Researcher: How can a helical binder grip a stretch of beta strands where hydrophobic and aromatic side chains lie among arginines and polar loops? The site is on PaaI, a bacterial hydroxyphenylacetyl-CoA thioesterase.

The target sequence is MTDPHAPDDALATAAGDALYARDRTAHHLGIRLDAIAPGYARMSLTVQEWMLQGHDMCHGGIMFALADTAMAFASNSRGTSHVALNANIDFLRPAFAGETLVAEAREGNRTRRTGMYDVSIVNAAGETVCHFRGRTYGTGAPVIRDETT

The starting 74-residue minibinder is QTFEELRRKYRRQLEKAAEAQQKEQGIGEEQAKREFYFVARVAHREGGEDQLLRFAKSLVRDVLGEAAYAALFL

Modeller: It has to cover the target's V83, L85 and Y137 while accommodating R112, R113, R135 and the loop around T139. All structures and outcomes here are computed predictions, untested by experiment. Each mutant is compared with the template, meaning the best design so far.

Researcher: Is the mutant with E24->Q in helix 1 and A43->I in helix 2 predicted to be the better binder?

Modeller: No, it is predicted to be worse. The binder's E24 forms a salt bridge with the target's R113, whereas neutral glutamine only brushes T111. Isoleucine reaches the target's T139 more fully than alanine, and the binder's I27 meets R135, but its V39 and V42 lose T139, and V42 also loses V83. Lost charge or crowding could be responsible.

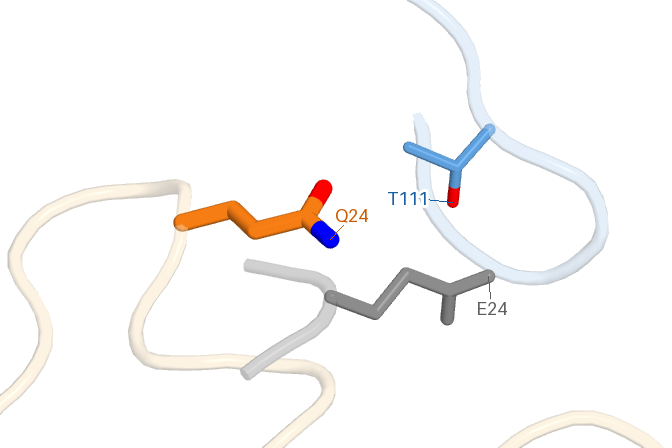
E24->Q near the target's T111, with the old binder laid onto the new pose, the old side chain gray, the new one orange and target residues blue. Only one of the repeated predictions is pictured each time, with dashes for its possible hydrogen bonds; the text counts only contacts that most of the models share.

Researcher: Does binding rise after V42->I in helix 2 and Q51->R in helix 3?

Modeller: No, predicted binding falls sharply, and no reliable pose emerges. In the template, V42 lies against the target's V83 and T139, and Q51 hydrogen-bonds to the T139 backbone. Both replacements add bulk, and arginine adds positive charge near an arginine-rich site, but their effects cannot be separated.

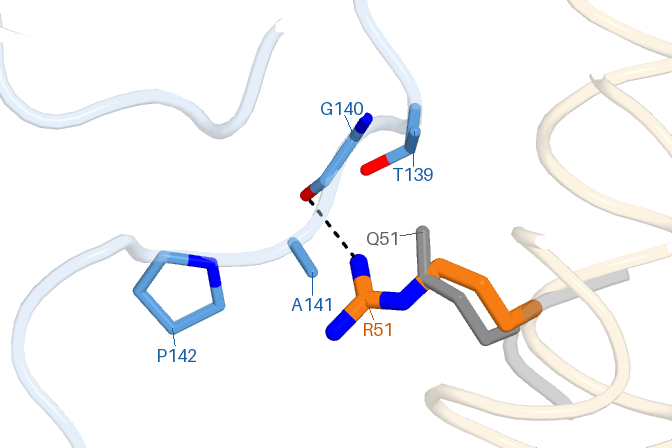
Q51->R with the target's T139, G140, A141 and P142.

Researcher: With A43->N and, in helix 3, F55->V, does the mutant bind more tightly?

Modeller: No, far less tightly by prediction, and its placement is uncertain. The binder's F55 covers the target's Y137 and T139, a span valine probably cannot match. Asparagine also puts a larger, polar group beside T139, so either could contribute.

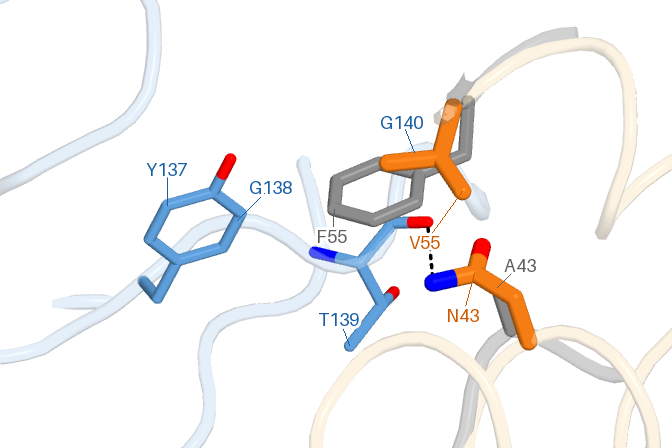
F55->V and A43->N with the target's Y137, G138, T139 and G140.

Researcher: Following Q21->W in helix 1 and E35->M in helix 2, how does the binder compare?

Modeller: It is predicted to bind much worse, with no dependable pose. Q21 rests on the target's Y137, where tryptophan may be too bulky. E35 both packs against the target's L85 and pairs with R135, and methionine cannot supply that charge.

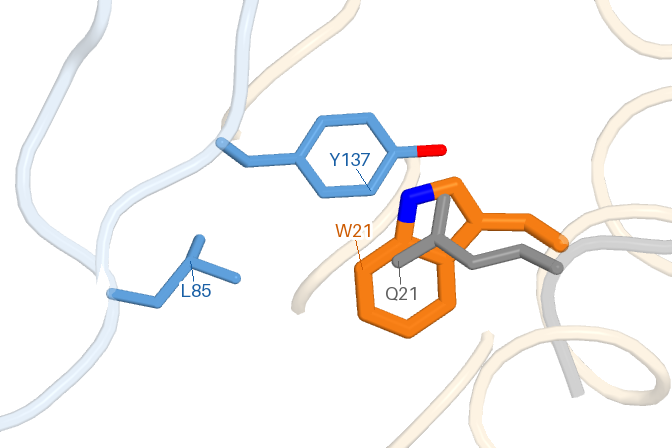
Q21->W with the target's L85 and Y137.

Researcher: Is binding preserved with D62->E in helix 3?

Modeller: Yes, it is essentially preserved in the prediction. Aspartate pairs with the target's R112 and R113, while the longer glutamate pairs only with R113. The binder's E24 also gains a hydrogen bond to Y137. Either acid seems acceptable, and the template keeps D62.

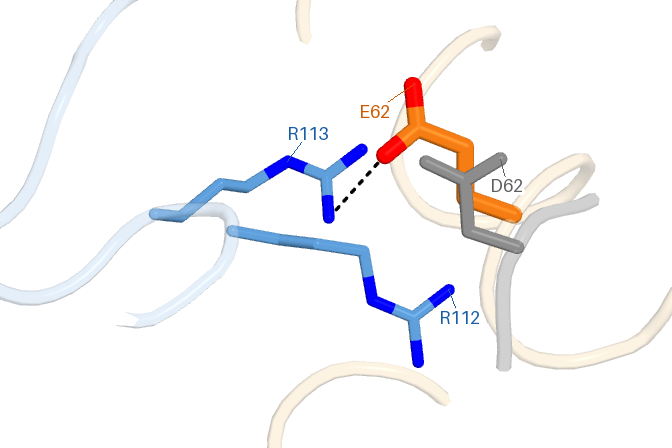
D62->E with the target's R112 and R113.

Researcher: Is the mutant with H44->F in helix 2 and S58->D in helix 3 the better binder?

Modeller: Yes, it is predicted to be better and becomes the template. The contacts hardly explain why: position 44 has no stable contact before or after, and position 58 only grazes the target's R113 in both. Aspartate might complement the nearby positive charge, or phenylalanine might stabilize the binder itself.

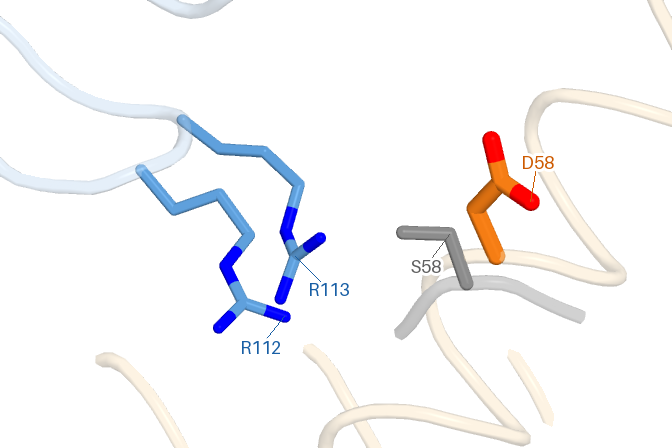
S58->D with the target's R112 and R113.

Researcher: Does binding rise after E24->K?

Modeller: No, it is predicted to fall. In this template, E24 pairs with the target's R113 and hydrogen-bonds to Y137. Lysine holds neither, plausibly because the arginine repels it. The binder's Q25 also loses Y137, and D62 loses its packing against R112.

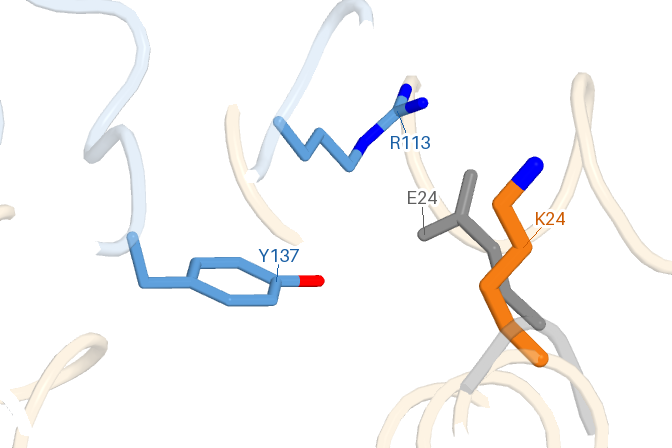
E24->K with the target's R113 and Y137.

Researcher: Does Q51->F make the binder hold the target more tightly?

Modeller: No, less tightly in the model. Phenylalanine keeps the contact with the target's A141 and adds P142, but cannot hydrogen-bond to the T139 backbone. The extra packing apparently does not make up for that bond.

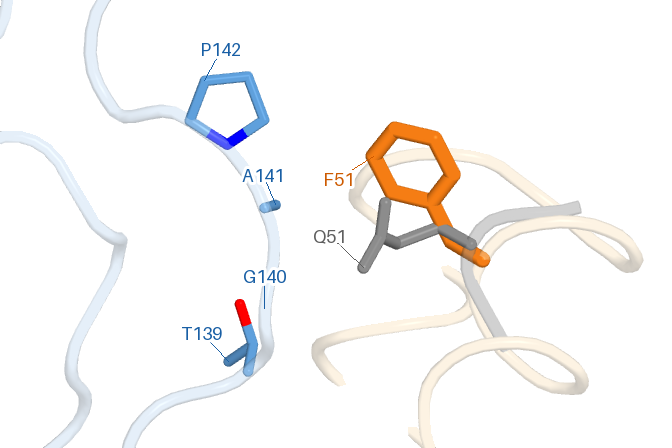
Q51->F with the target's T139, G140, A141 and P142.

Researcher: How does the binder fare following E24->L together with F38->L in helix 2?

Modeller: Its predicted binding is far worse, and the pose is unresolved. Leucine at 24 can make neither of glutamate's polar interactions with the target's R113 and Y137. At 38 it replaces a ring covering the target's V83 and L85 with something smaller. Both losses may matter.

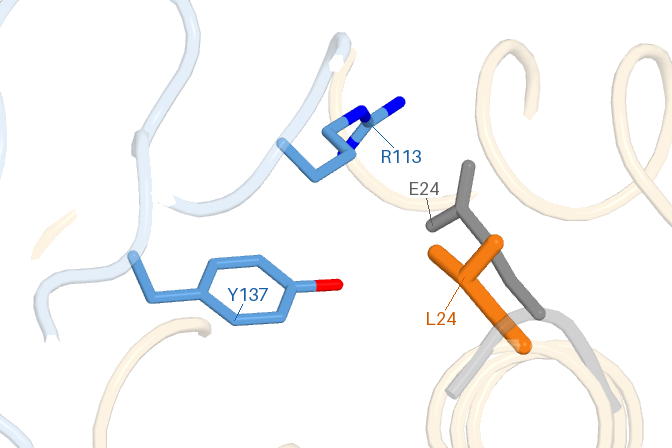
E24->L with the target's R113 and Y137.

Researcher: Is binding preserved with V39->L in helix 2 and Q51->V?

Modeller: No, it is predicted to be greatly reduced. V39 sits on the target's Y137 and T139, while leucine keeps Y137 but trades T139 for L85. Valine at 51 loses the backbone hydrogen bond and scarcely reaches A141. The binder's Q25 also leaves Y137. Loosening around T139 is a plausible joint effect.

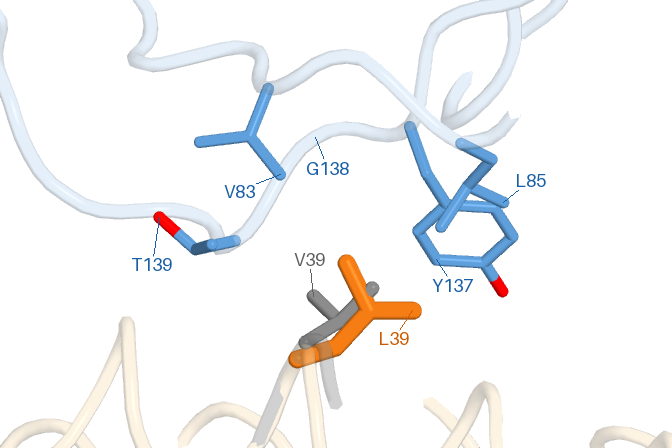
V39->L with the target's V83, L85, Y137, G138 and T139.

Researcher: Is the mutant with Q25->F in helix 1 and E46->D in helix 2 the better binder?

Modeller: No, it is predicted to be much worse, with no trustworthy placement. E46 hydrogen-bonds to the target's S81 and T139, and aspartate may be too short to do so. Phenylalanine might also fit poorly where Q25 meets the target's Y137.

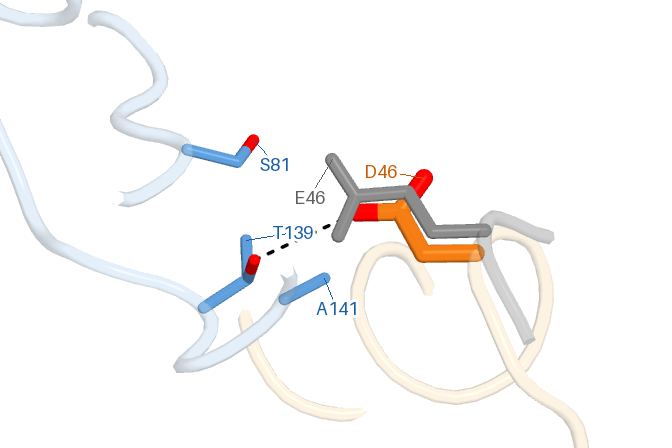
E46->D with the target's S81, T139 and A141.

Researcher: Does binding rise after E46->F?

Modeller: No, computed binding falls steeply. The ring touches the target's S81, T139 and A141, the same residues as glutamate, but forms no hydrogen bonds. This suggests that the loops need a polar partner here, and that filling the space is not enough.

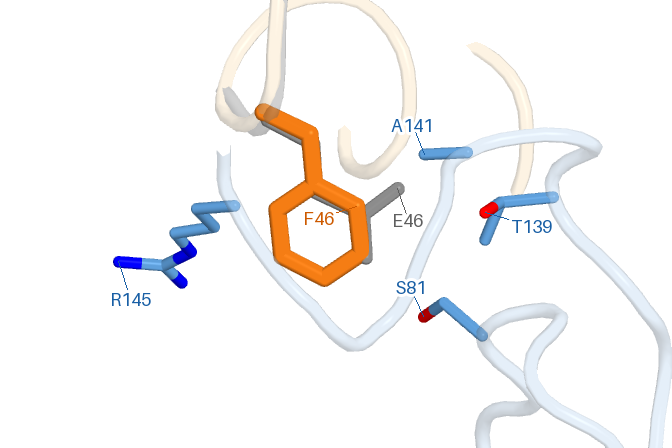
E46->F with the target's S81, T139, A141 and R145.

Researcher: With L59->W in helix 3, does the mutant bind more tightly?

Modeller: No, it is expected to bind far less tightly. Leucine lies against the target's R113. Tryptophan keeps that contact and adds Y137, and the binder's D58 gains a backbone hydrogen bond to R113. These gains do not explain the drop, though the large ring may strain the helix packing.

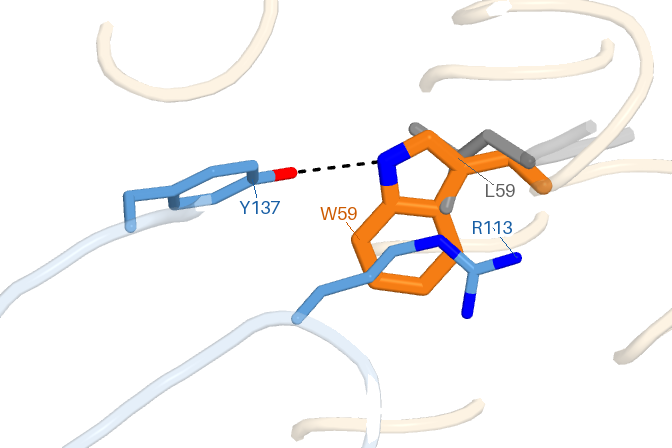
L59->W with the target's R113 and Y137.

Researcher: Following Q21->F, how does the binder compare with the template?

Modeller: It is predicted to bind better and becomes the new template. Phenylalanine gives up glutamine's hydrogen bond to the target's Y137 but still packs there. The binder's E24 now packs on Y137 too, and Q25 gains hydrogen bonds to T114 and R135. Ring-to-ring contact may seat helix 1 better. The earlier tryptophan came with E35->M, so it does not rule out aromatics here.

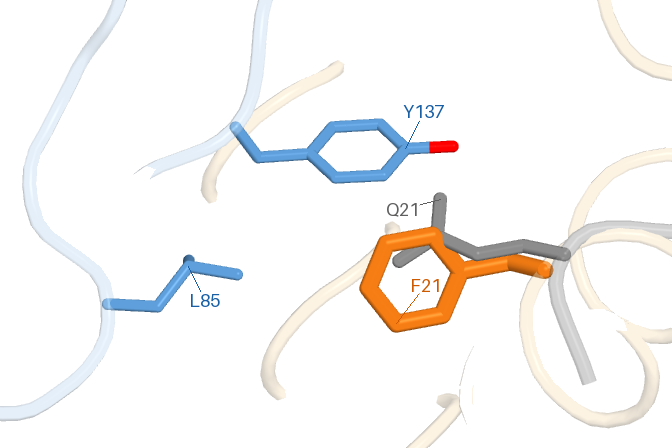
Q21->F with the target's L85 and Y137.

Researcher: Is binding preserved with V39->A and F55->S?

Modeller: No, the prediction is a large reduction. Both original residues cover the target's Y137 and T139. Alanine retains only Y137, and serine swaps its packing for a hydrogen bond to the T139 backbone. The binder's E24 and Q25 also lose Y137. Shrinking both probably hollows out the center of the interface.

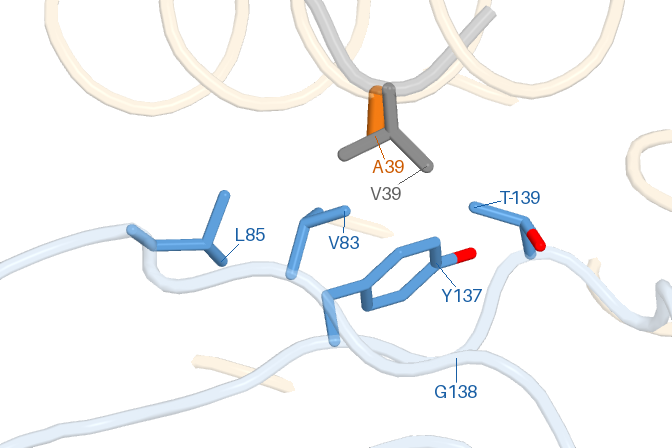
V39->A with the target's V83, L85, Y137, G138 and T139.

Researcher: Is the A43->H mutant the better binder?

Modeller: No, it is predicted to be far worse. Alanine just skims the target's T139, while histidine packs against it and hydrogen-bonds to its backbone. However, the binder's V39 loses T139, V42 loses V83, and E46 loses its bond to S81. As with isoleucine, a larger residue seems to wedge helix 2 away.

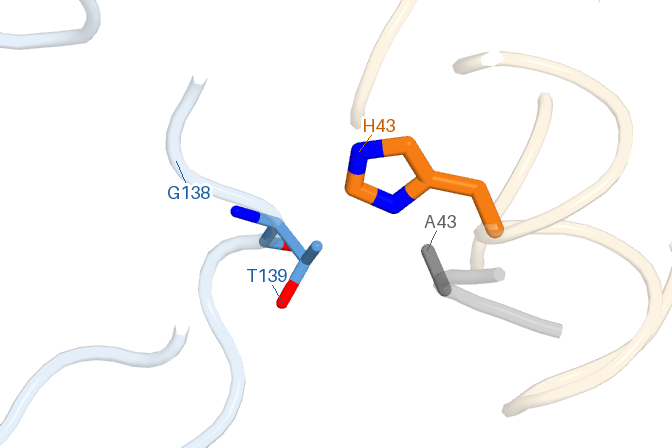
A43->H with the target's G138 and T139.

Researcher: Does binding rise after Q31->W and E35->V, both in helix 2?

Modeller: No, modelled binding falls a long way. Q31 lightly touches the target's R135, and tryptophan finds no lasting contact. Valine at 35 keeps L85 but forfeits the salt bridge to R135. The binder's F38 also loses L85, and V39 loses T139. The missing acid is a reasonable suspect, but it is never changed alone.

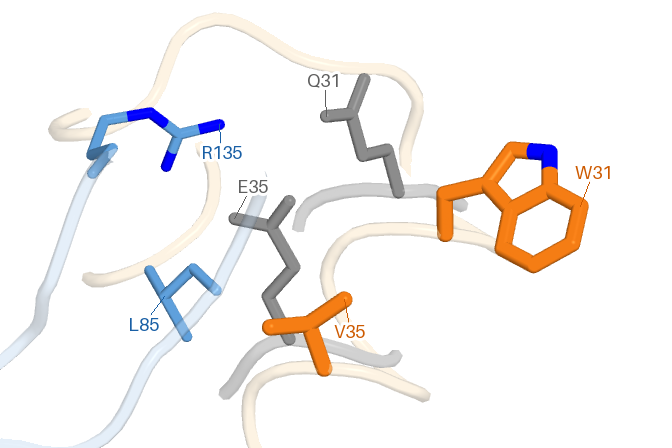
E35->V and Q31->W with the target's L85 and R135.

Researcher: Does D58->E make binding tighter?

Modeller: No, it is predicted to be about as tight, so D58 stays. Both acids make a backbone hydrogen bond with the target's R113. With that bond and the charge unchanged, side-chain length seems to matter little.

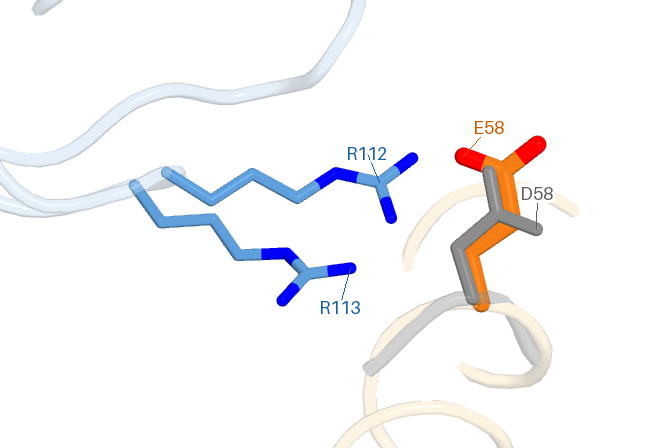
D58->E with the target's R112 and R113.

Researcher: Which design is best overall?

Modeller: The one carrying Q21->F, H44->F and S58->D. It is predicted to bind far better than the starting design, with a confidently modelled interface.

Its sequence is QTFEELRRKYRRQLEKAAEAFQKEQGIGEEQAKREFYFVARVAFREGGEDQLLRFAKDLVRDVLGEAAYAALFL

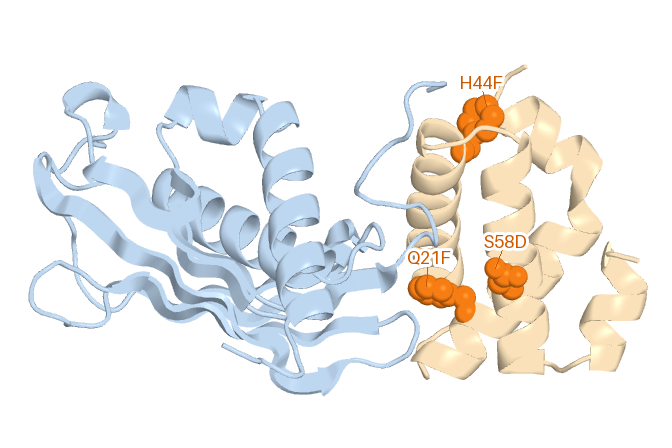
The final complex, with the target pale blue, the binder pale orange and side chains that differ from the start as orange spheres.

Researcher: What does this target want from a binder?

Modeller: The predictions favor a closely fitted hydrophobic center, with the binder's F21, V39 and F55 on the target's Y137, and its F38 and V42 over V83. Support for 38, 39, 42 and 55 comes from contacts and paired replacements, so their individual weights are uncertain.

Around that center, they favor polar partners on the binder: E46 for the target's S81 and T139, Q51 for the T139 backbone, E24 for Y137, and Q25 for T114 and R135. Acids suit the arginines, with E35 beside R135 and either aspartate or glutamate at 58 and 62 near R113.

They disfavor enlarging the binder's A43, tryptophan at 59, lysine at 24, and exchanging the hydrogen bonds at 46 or 51 for hydrophobic bulk. A new contact is a poor bargain when it displaces those of its neighbors.